Side-chain changes in a minibinder against a YdhG-like protein

The target is a YdhG-like domain-containing protein from Holophagaceae. Its binding site lies mostly on beta strands, with an adjoining loop and one residue from a helix.

Target sequence: MEELEIFITKAQACLKHPQERQRAEALLRRWAALWAGPRRALATTFSNHGAFLHFDQLIGTTWAHVFSFHAAPRHGLSMRGPDTDRMRKSHKLRANPLDRSGLDAVYDAWSARPEGRPAGNAVEFLLDETSDETWEACLQDALTRL

Starting minibinder, 66 residues: SEKEELKKHEKKLKRLVKKVEKKFRREGNEERLEELEEKVKNALKKAGNDPIRVSYIPFKVFDYLL

Folding the sequences together gives this model.
């Protein structure tokens, strides 16, 4: 809730047109509302590369960033994942390796979408290059395969 | 039990907080120390007695502040 509102504000600041701002907000609110339950969480972070909204999930005994939205002036709003390498600073607190089977299934489904493009070990979607149908399909992949 | 699981996650959280506090003290970063204390306090309040929610706190706080 608080994490989402902070991110929406930052994302809209990276978008010039009112219709893009409205579309970004609607997309983010829908994805966040469906990313529910005690094993799921949202976190907003910042870096020199912009603002990030991480969609986190407890997989087995290990928390992971499943995918993230990224807001920056250069590209507006994008979504990237599942880059599931948990080599985050907090990684050292985990005892067990991450079970990647669901994450790999999401990766395969997202990679099959023509609007997705390679981004390291993940797939990236840009707001202005991705249809509402594809956004919805990607959301359903994440909700059903994880 | 749920109480024992909660206790384990709270213990892990305390260990992480001490490690991060030690880092900020070495750096002389009083602003970050105050921010850490506030964020941990607020996160515990939001998590209540849910051990799954408490287990998220070290993951979030470590990545947010570092």

All structures and binding outcomes here are computed, not measured in the laboratory.

The starting binder meets the site with its third helix. Its Ile52 and Arg53 lie against the target loop around Pro38, and its Ser55 hydrogen bonds to target Trp63. Binder Tyr56 rests on target Ala41, Asp56 and Trp63 and hydrogen bonds to the aspartate. Binder Phe59 covers target Asp56, Trp63, Ala64 and His65, and binder Lys60 forms a salt bridge with target Glu3. Each variant is made from, and compared with, the best design so far, called the template.

In silico, the Pro58Ala variant's affinity improves over the starting design. The proline, in helix 3, only grazes target Leu93, and the alanine has no lasting target contact. Binder Ile52 shifts from the target loop onto target Leu58, and binder Arg53 stops resting on target Pro38. Proline lacks the amide hydrogen needed for helical hydrogen bonding, so alanine may allow a more regular helix. This variant becomes the template.

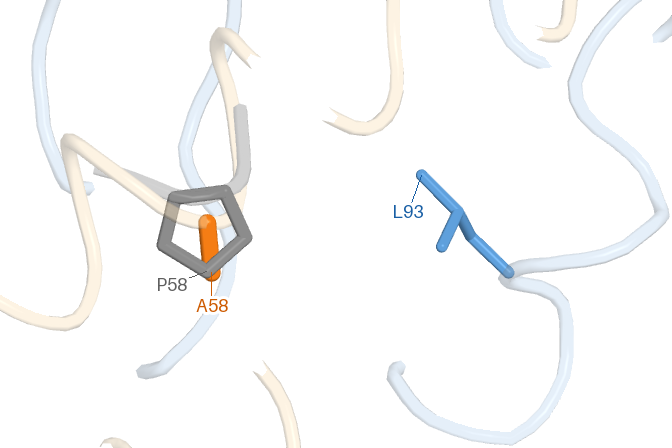
Pro58Ala near target Leu93, with the old side chain in gray, the new one in orange and the target in blue. The close-ups each come from a single predicted structure, whose polar contacts are dashed; the text counts only contacts that most of the models share.

The binder is altered by Val61Ala/Phe62Arg, and its predicted grip loosens. Both positions are in helix 3. Position 61 has no steady target contact before or after, while the arginine gives up the phenylalanine's packing against target Lys92 and Leu93. Shrinking the valine could weaken the binder's own packing, but the two changes cannot be judged separately. Neither is kept.

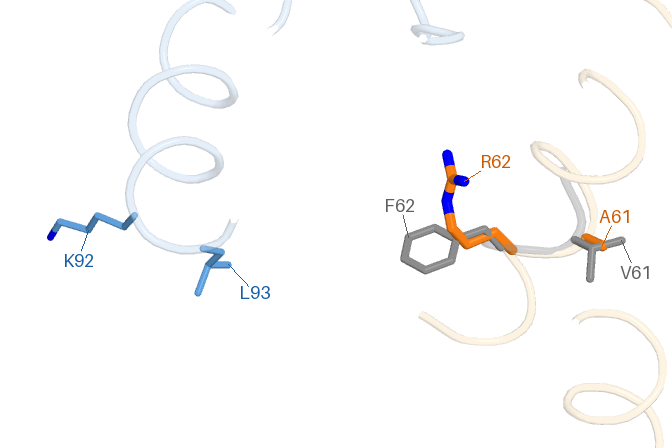
Val61Ala/Phe62Arg with target Lys92 and Leu93.

As a result of Tyr56Ile, predicted affinity falls sharply. The tyrosine lies on target Ala41, Asp56 and Trp63, whereas the variant cannot be placed on the target with confidence. A short, branched isoleucine probably replaces neither the broad ring nor its hydrogen bond to the aspartate. The tyrosine stays.

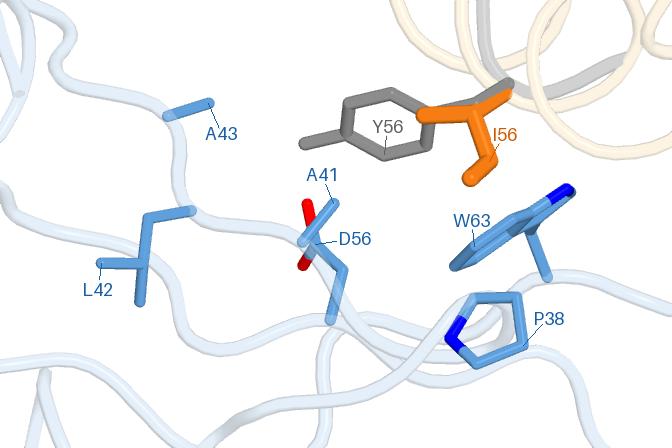
Tyr56Ile laid onto the template's pose, with target residues including Ala41, Asp56 and Trp63.

The Phe59Tyr variant's computed affinity declines relative to the template. The ring still meets target Trp63, Ala64 and His65, and the tyrosine adds hydrogen bonds to that histidine's backbone and side chain, but contact with target Asp56 is lost. A hydroxyl must shed water to enter an interface, and the new bonds may not repay that cost. The change is dropped.

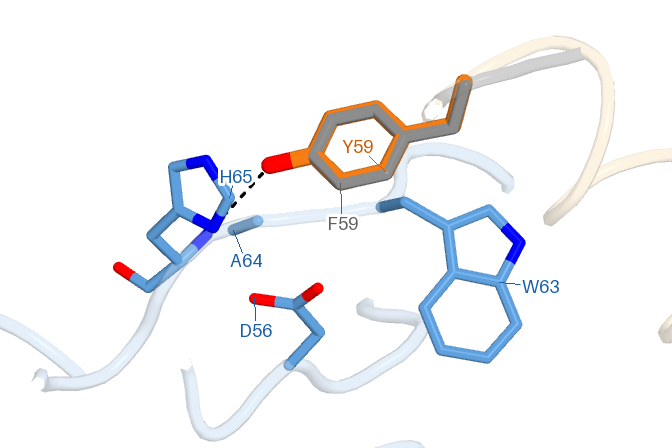
Phe59Tyr with target Asp56, Trp63, Ala64 and His65.

The binder receives Lys60Trp/Phe62Lys, and its modelled hold on the target tightens. In the template, Lys60 only brushes target Glu3 and Ala43, and the tryptophan likewise just reaches Ala43. Lys62 loses the packing against target Lys92 and Leu93, so that patch appears dispensable. Meanwhile binder Lys39, in helix 2, gains a salt bridge with target Glu3. This charge pair may contribute, though neither change can be credited alone. Both join Pro58Ala in the new template.

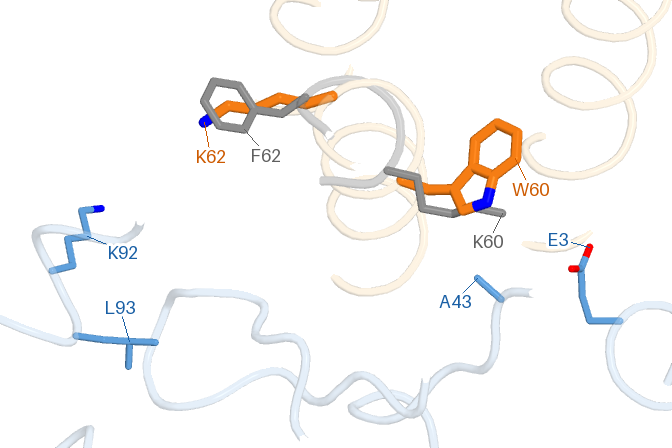
Lys60Trp/Phe62Lys with target Glu3, Ala43, Lys92 and Leu93.

With Asn49Lys/Phe59Tyr, expected affinity decreases greatly. Binder position 49, in a loop, has no stable target contact with either side chain. Tyr59 again leaves target Asp56 and bonds to the backbone of target His65. Binder Arg32 and Lys39 find new contacts, but binder Ile52 leaves target Leu58, and binder Tyr64, in helix 3, leaves target Ala43 and His54. This suggests an unfavorable shift across the site, and the template stands.

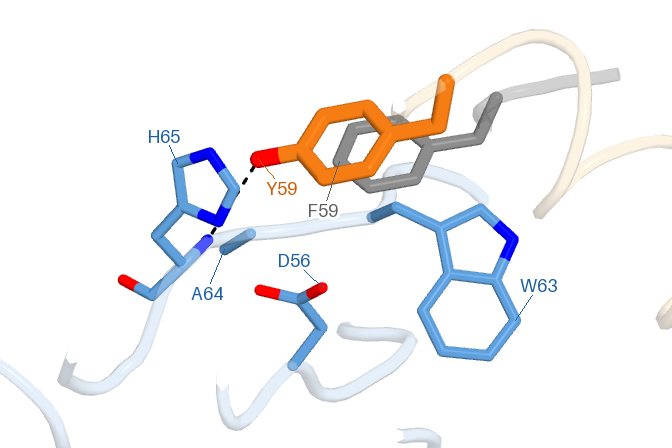
Phe59Tyr, from Asn49Lys/Phe59Tyr, with target Asp56, Trp63, Ala64 and His65.

In silico, the Glu37Gln/Phe59Tyr variant binds less well than the template. Binder position 37, in helix 2, does not engage the target in either form. Tyr59 behaves as before, and binder Ile52 and Tyr64 lose the same packing as in the previous variant. The tyrosine is the common factor and is unfavorable on its own, which makes it the likely cause. The pair is set aside.

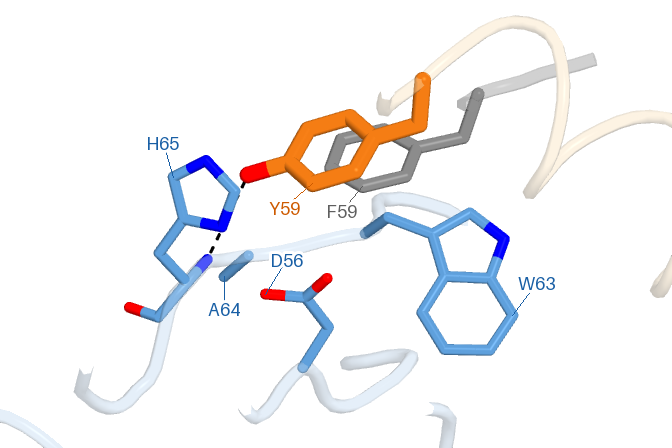
Phe59Tyr, from Glu37Gln/Phe59Tyr, with target Asp56, Trp63, Ala64 and His65.

The binder is altered by Asn29Asp, and its predicted grip stays about as it was. Neither side chain at this loop position holds a target contact, which probably explains why the added charge is tolerated. Binder Phe59 loses its packing with target His65, and binder Tyr64 its hydrogen bond to that residue, at no evident cost. The template keeps Asn29.

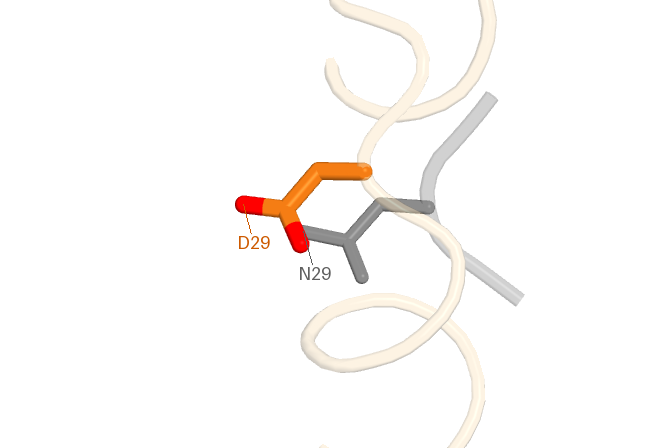
Asn29Asp, with no target residue close enough to be drawn.

As a result of Tyr56Phe/Tyr64Phe, computed affinity drops steeply. Each change removes just a hydroxyl. Phe56 keeps the old packing and adds target Leu42 and Ala43, but cannot hydrogen bond to target Asp56. In the template, Tyr64 lies against target Ala43, Thr45, His54 and His65 and bonds to target Asp56 and His65, while Phe64 meets only target Thr45 and Phe46. A covered carboxylate generally needs hydrogen bond donors, so depriving the aspartate of both tyrosines plausibly explains the loss, although each one's share is unknown. Both tyrosines stay.

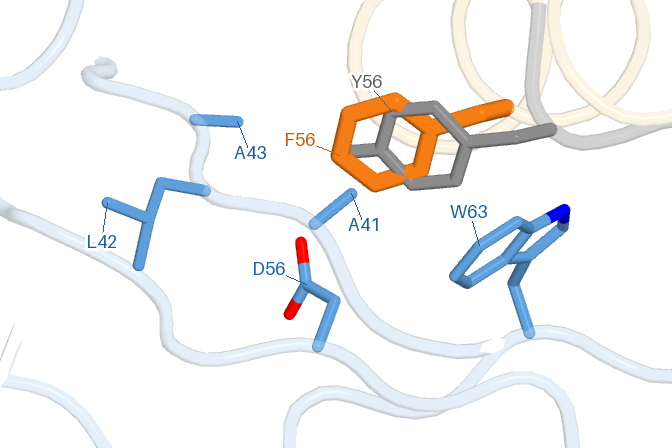
Tyr56Phe with target Ala41, Leu42, Ala43, Asp56 and Trp63.

The Ser55Pro/Tyr64Leu variant's modelled affinity falls far below the template's. The proline loses the serine's hydrogen bond to target Trp63 and scarcely touches that residue, and Leu64 retains only target Thr45. Binder Ile52 gains contacts with target Trp63, and binder Lys39 with the backbone of target Thr44, but these apparently do not compensate. Proline may also distort helix 3, so either change could be costly. Neither is carried forward.

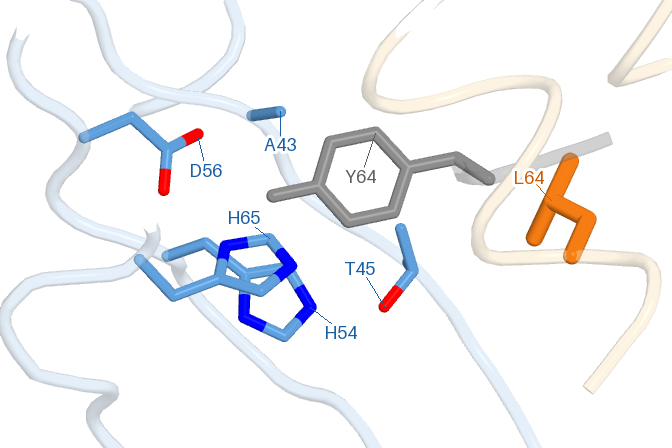
Tyr64Leu, from Ser55Pro/Tyr64Leu, with target Ala43, Thr45, His54, Asp56 and His65.

The binder takes on Tyr56Ile/Asp63His, and its predicted hold weakens greatly. Ile56 touches target Ala41 and Trp63 but loses all contact with target Asp56. Binder Asp63, in helix 3, both rests against and hydrogen bonds to target His65, and its histidine replacement keeps only the packing. Tyr56Ile alone is very damaging in an earlier template, so this result says little about Asp63His. The template is unchanged.

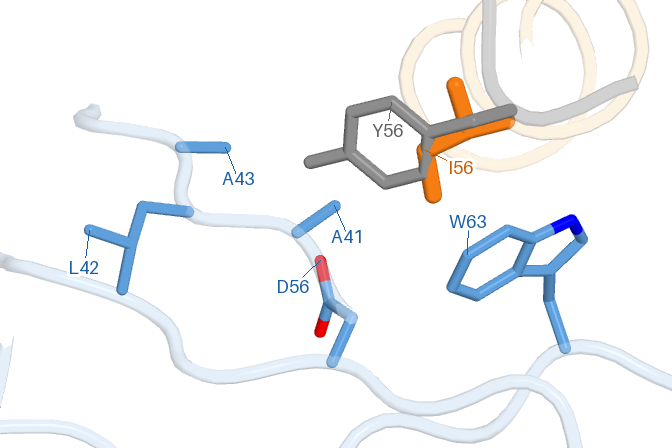
Tyr56Ile with target Ala41, Leu42, Ala43, Asp56 and Trp63.

Following Asp50Phe, expected affinity decreases sharply. The aspartate sits in the loop before helix 3 and only skims target Pro38, and the variant yields no reliable bound arrangement. So light a contact does not explain the loss. Aspartate often caps the start of a helix, which phenylalanine cannot do, but that role is conjecture here. Asp50 is retained.

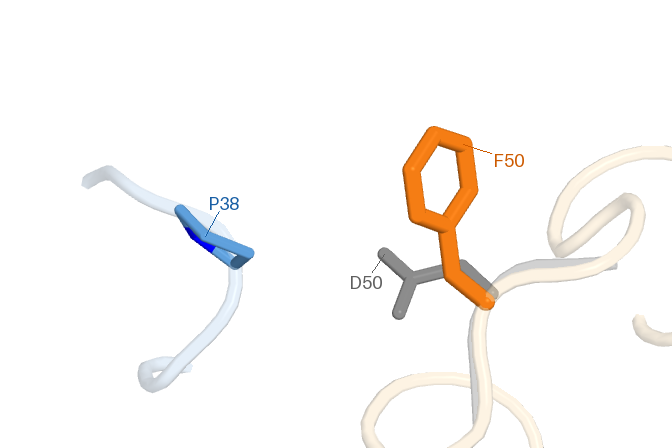
Asp50Phe laid onto the template's pose, with target Pro38.

In silico, the Asp63Leu variant's affinity declines by a wide margin. The leucine lies against target His54 and His65 but cannot form the aspartate's hydrogen bond to the latter. Next door, binder Tyr64 loses its packing with target Ala43 and His54 and its bond to target Asp56, while binder Arg32, Lys39 and Tyr56 gain contacts. The binder's aspartate seems to matter both for its own bond and for seating its neighbor, and it remains in the template.

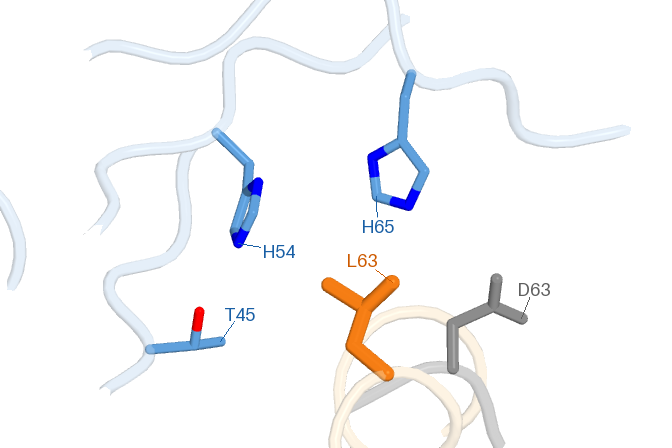
Asp63Leu with target Thr45, His54 and His65.

The binder is altered by Tyr64Leu alone, and its computed grip loosens. The leucine keeps none of the tyrosine's packing or hydrogen bonds. The salt bridge from binder Lys39 to target Glu3 also disappears, though binder Arg53 gains a bond to the backbone of target Gly37. Hydrophobicity alone appears insufficient where tyrosine offers reach, a flat ring and a polar tip. The change is not kept.

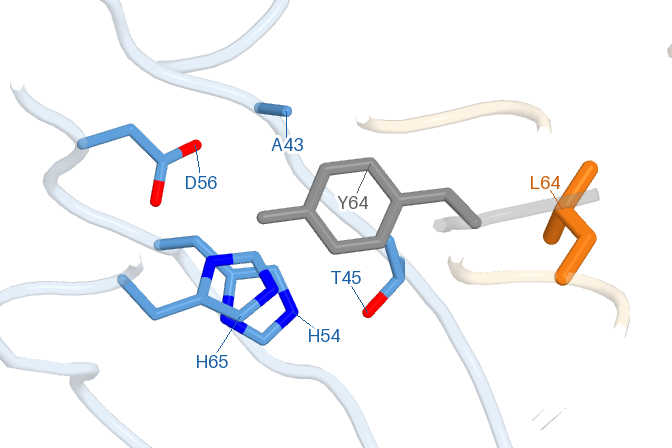
Tyr64Leu with target Ala43, Thr45, His54, Asp56 and His65.

As a result of Arg53Asp/Phe59Leu, predicted affinity is much reduced. Arg53 lies on target Pro38 and hydrogen bonds to the backbone of target Pro38 and Arg40, whereas the aspartate merely grazes target Trp63. Leu59 keeps target Trp63, Ala64 and His65 but loses target Asp56, and the binder as a whole sits differently. A short, acidic side chain cannot donate hydrogen bonds as arginine does, so an anchor may be lost, but the leucine could share the blame. Both changes are discarded.

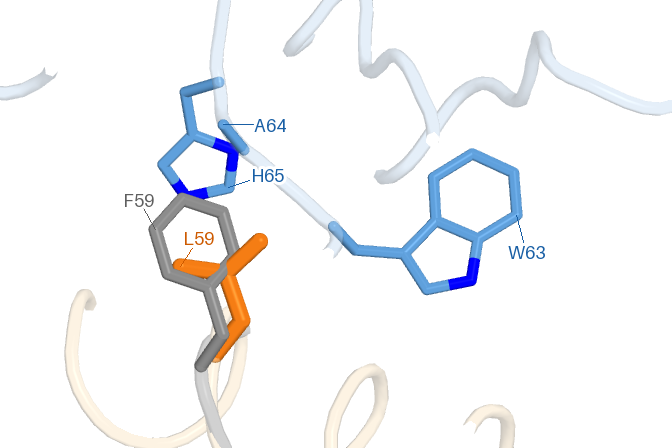
Phe59Leu with target Trp63, Ala64 and His65, the template binder laid onto the new pose.

The Tyr56Gln variant's modelled affinity declines relative to the template. Glutamine preserves the hydrogen bond to target Asp56 and the contacts with target Ala41 and Trp63, but no longer packs against the aspartate. Binder Tyr64 also loses target Ala43, His54 and Asp56, despite new contacts for binder Lys39, Ile52 and Trp60. The loss is milder than with isoleucine, suggesting that both the polar tip and the ring of tyrosine count. The template stands.

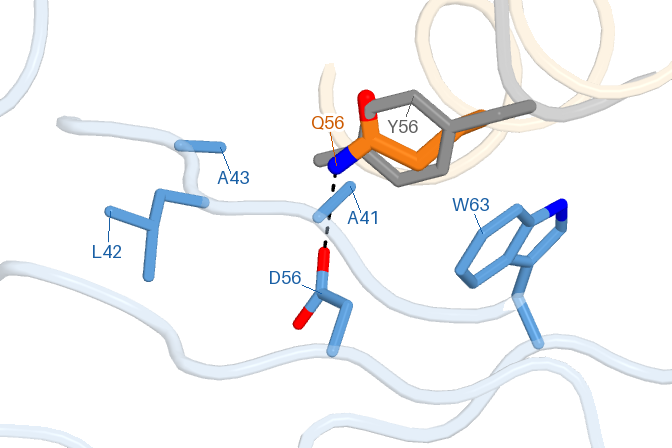
Tyr56Gln with target Ala41, Leu42, Ala43, Asp56 and Trp63.

The best design overall is Pro58Ala/Lys60Trp/Phe62Lys. It is predicted to bind far better than the starting design, and its interface is modelled with confidence.

Final sequence: SEKEELKKHEKKLKRLVKKVEKKFRREGNEERLEELEEKVKNALKKAGNDPIRVSYIAFWVKDYLL

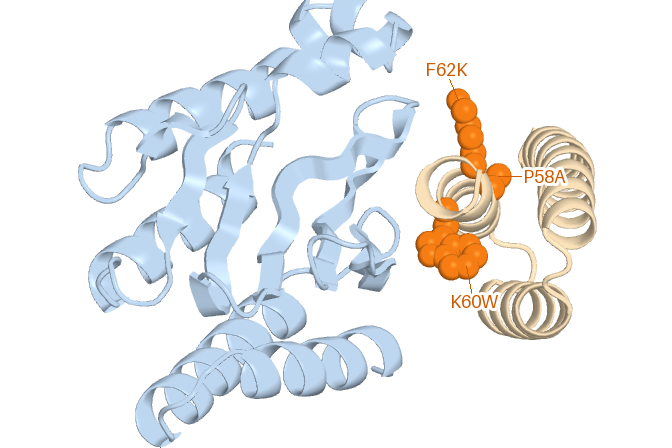
The final complex, with the target in pale blue, the binder in pale orange and the side chains changed by Pro58Ala/Lys60Trp/Phe62Lys as orange spheres.

The predictions favor a helix that lays aromatic rings across the target's strands while satisfying target Asp56 and His65. On the binder, that means tyrosines at 56 and 64, each packing broadly and bonding to the target's aspartate, phenylalanine at 59, and aspartate at 63 to bond to the histidine. Around this core, binder Arg53 holds the backbone of target Pro38 and Arg40, Ser55 bonds to target Trp63, Ile52 meets target Leu58, and Lys39 pairs with target Glu3, although none of these is tested alone.

The predicted gains come from positions with little or no contact in the final complex: alanine in place of proline at binder position 58, and tryptophan at 60 together with lysine at 62. The predictions argue against replacing binder Tyr56 or Tyr64 with a smaller side chain, removing both their hydroxyls, adding a hydroxyl at 59, or putting leucine at 63 or phenylalanine at 50.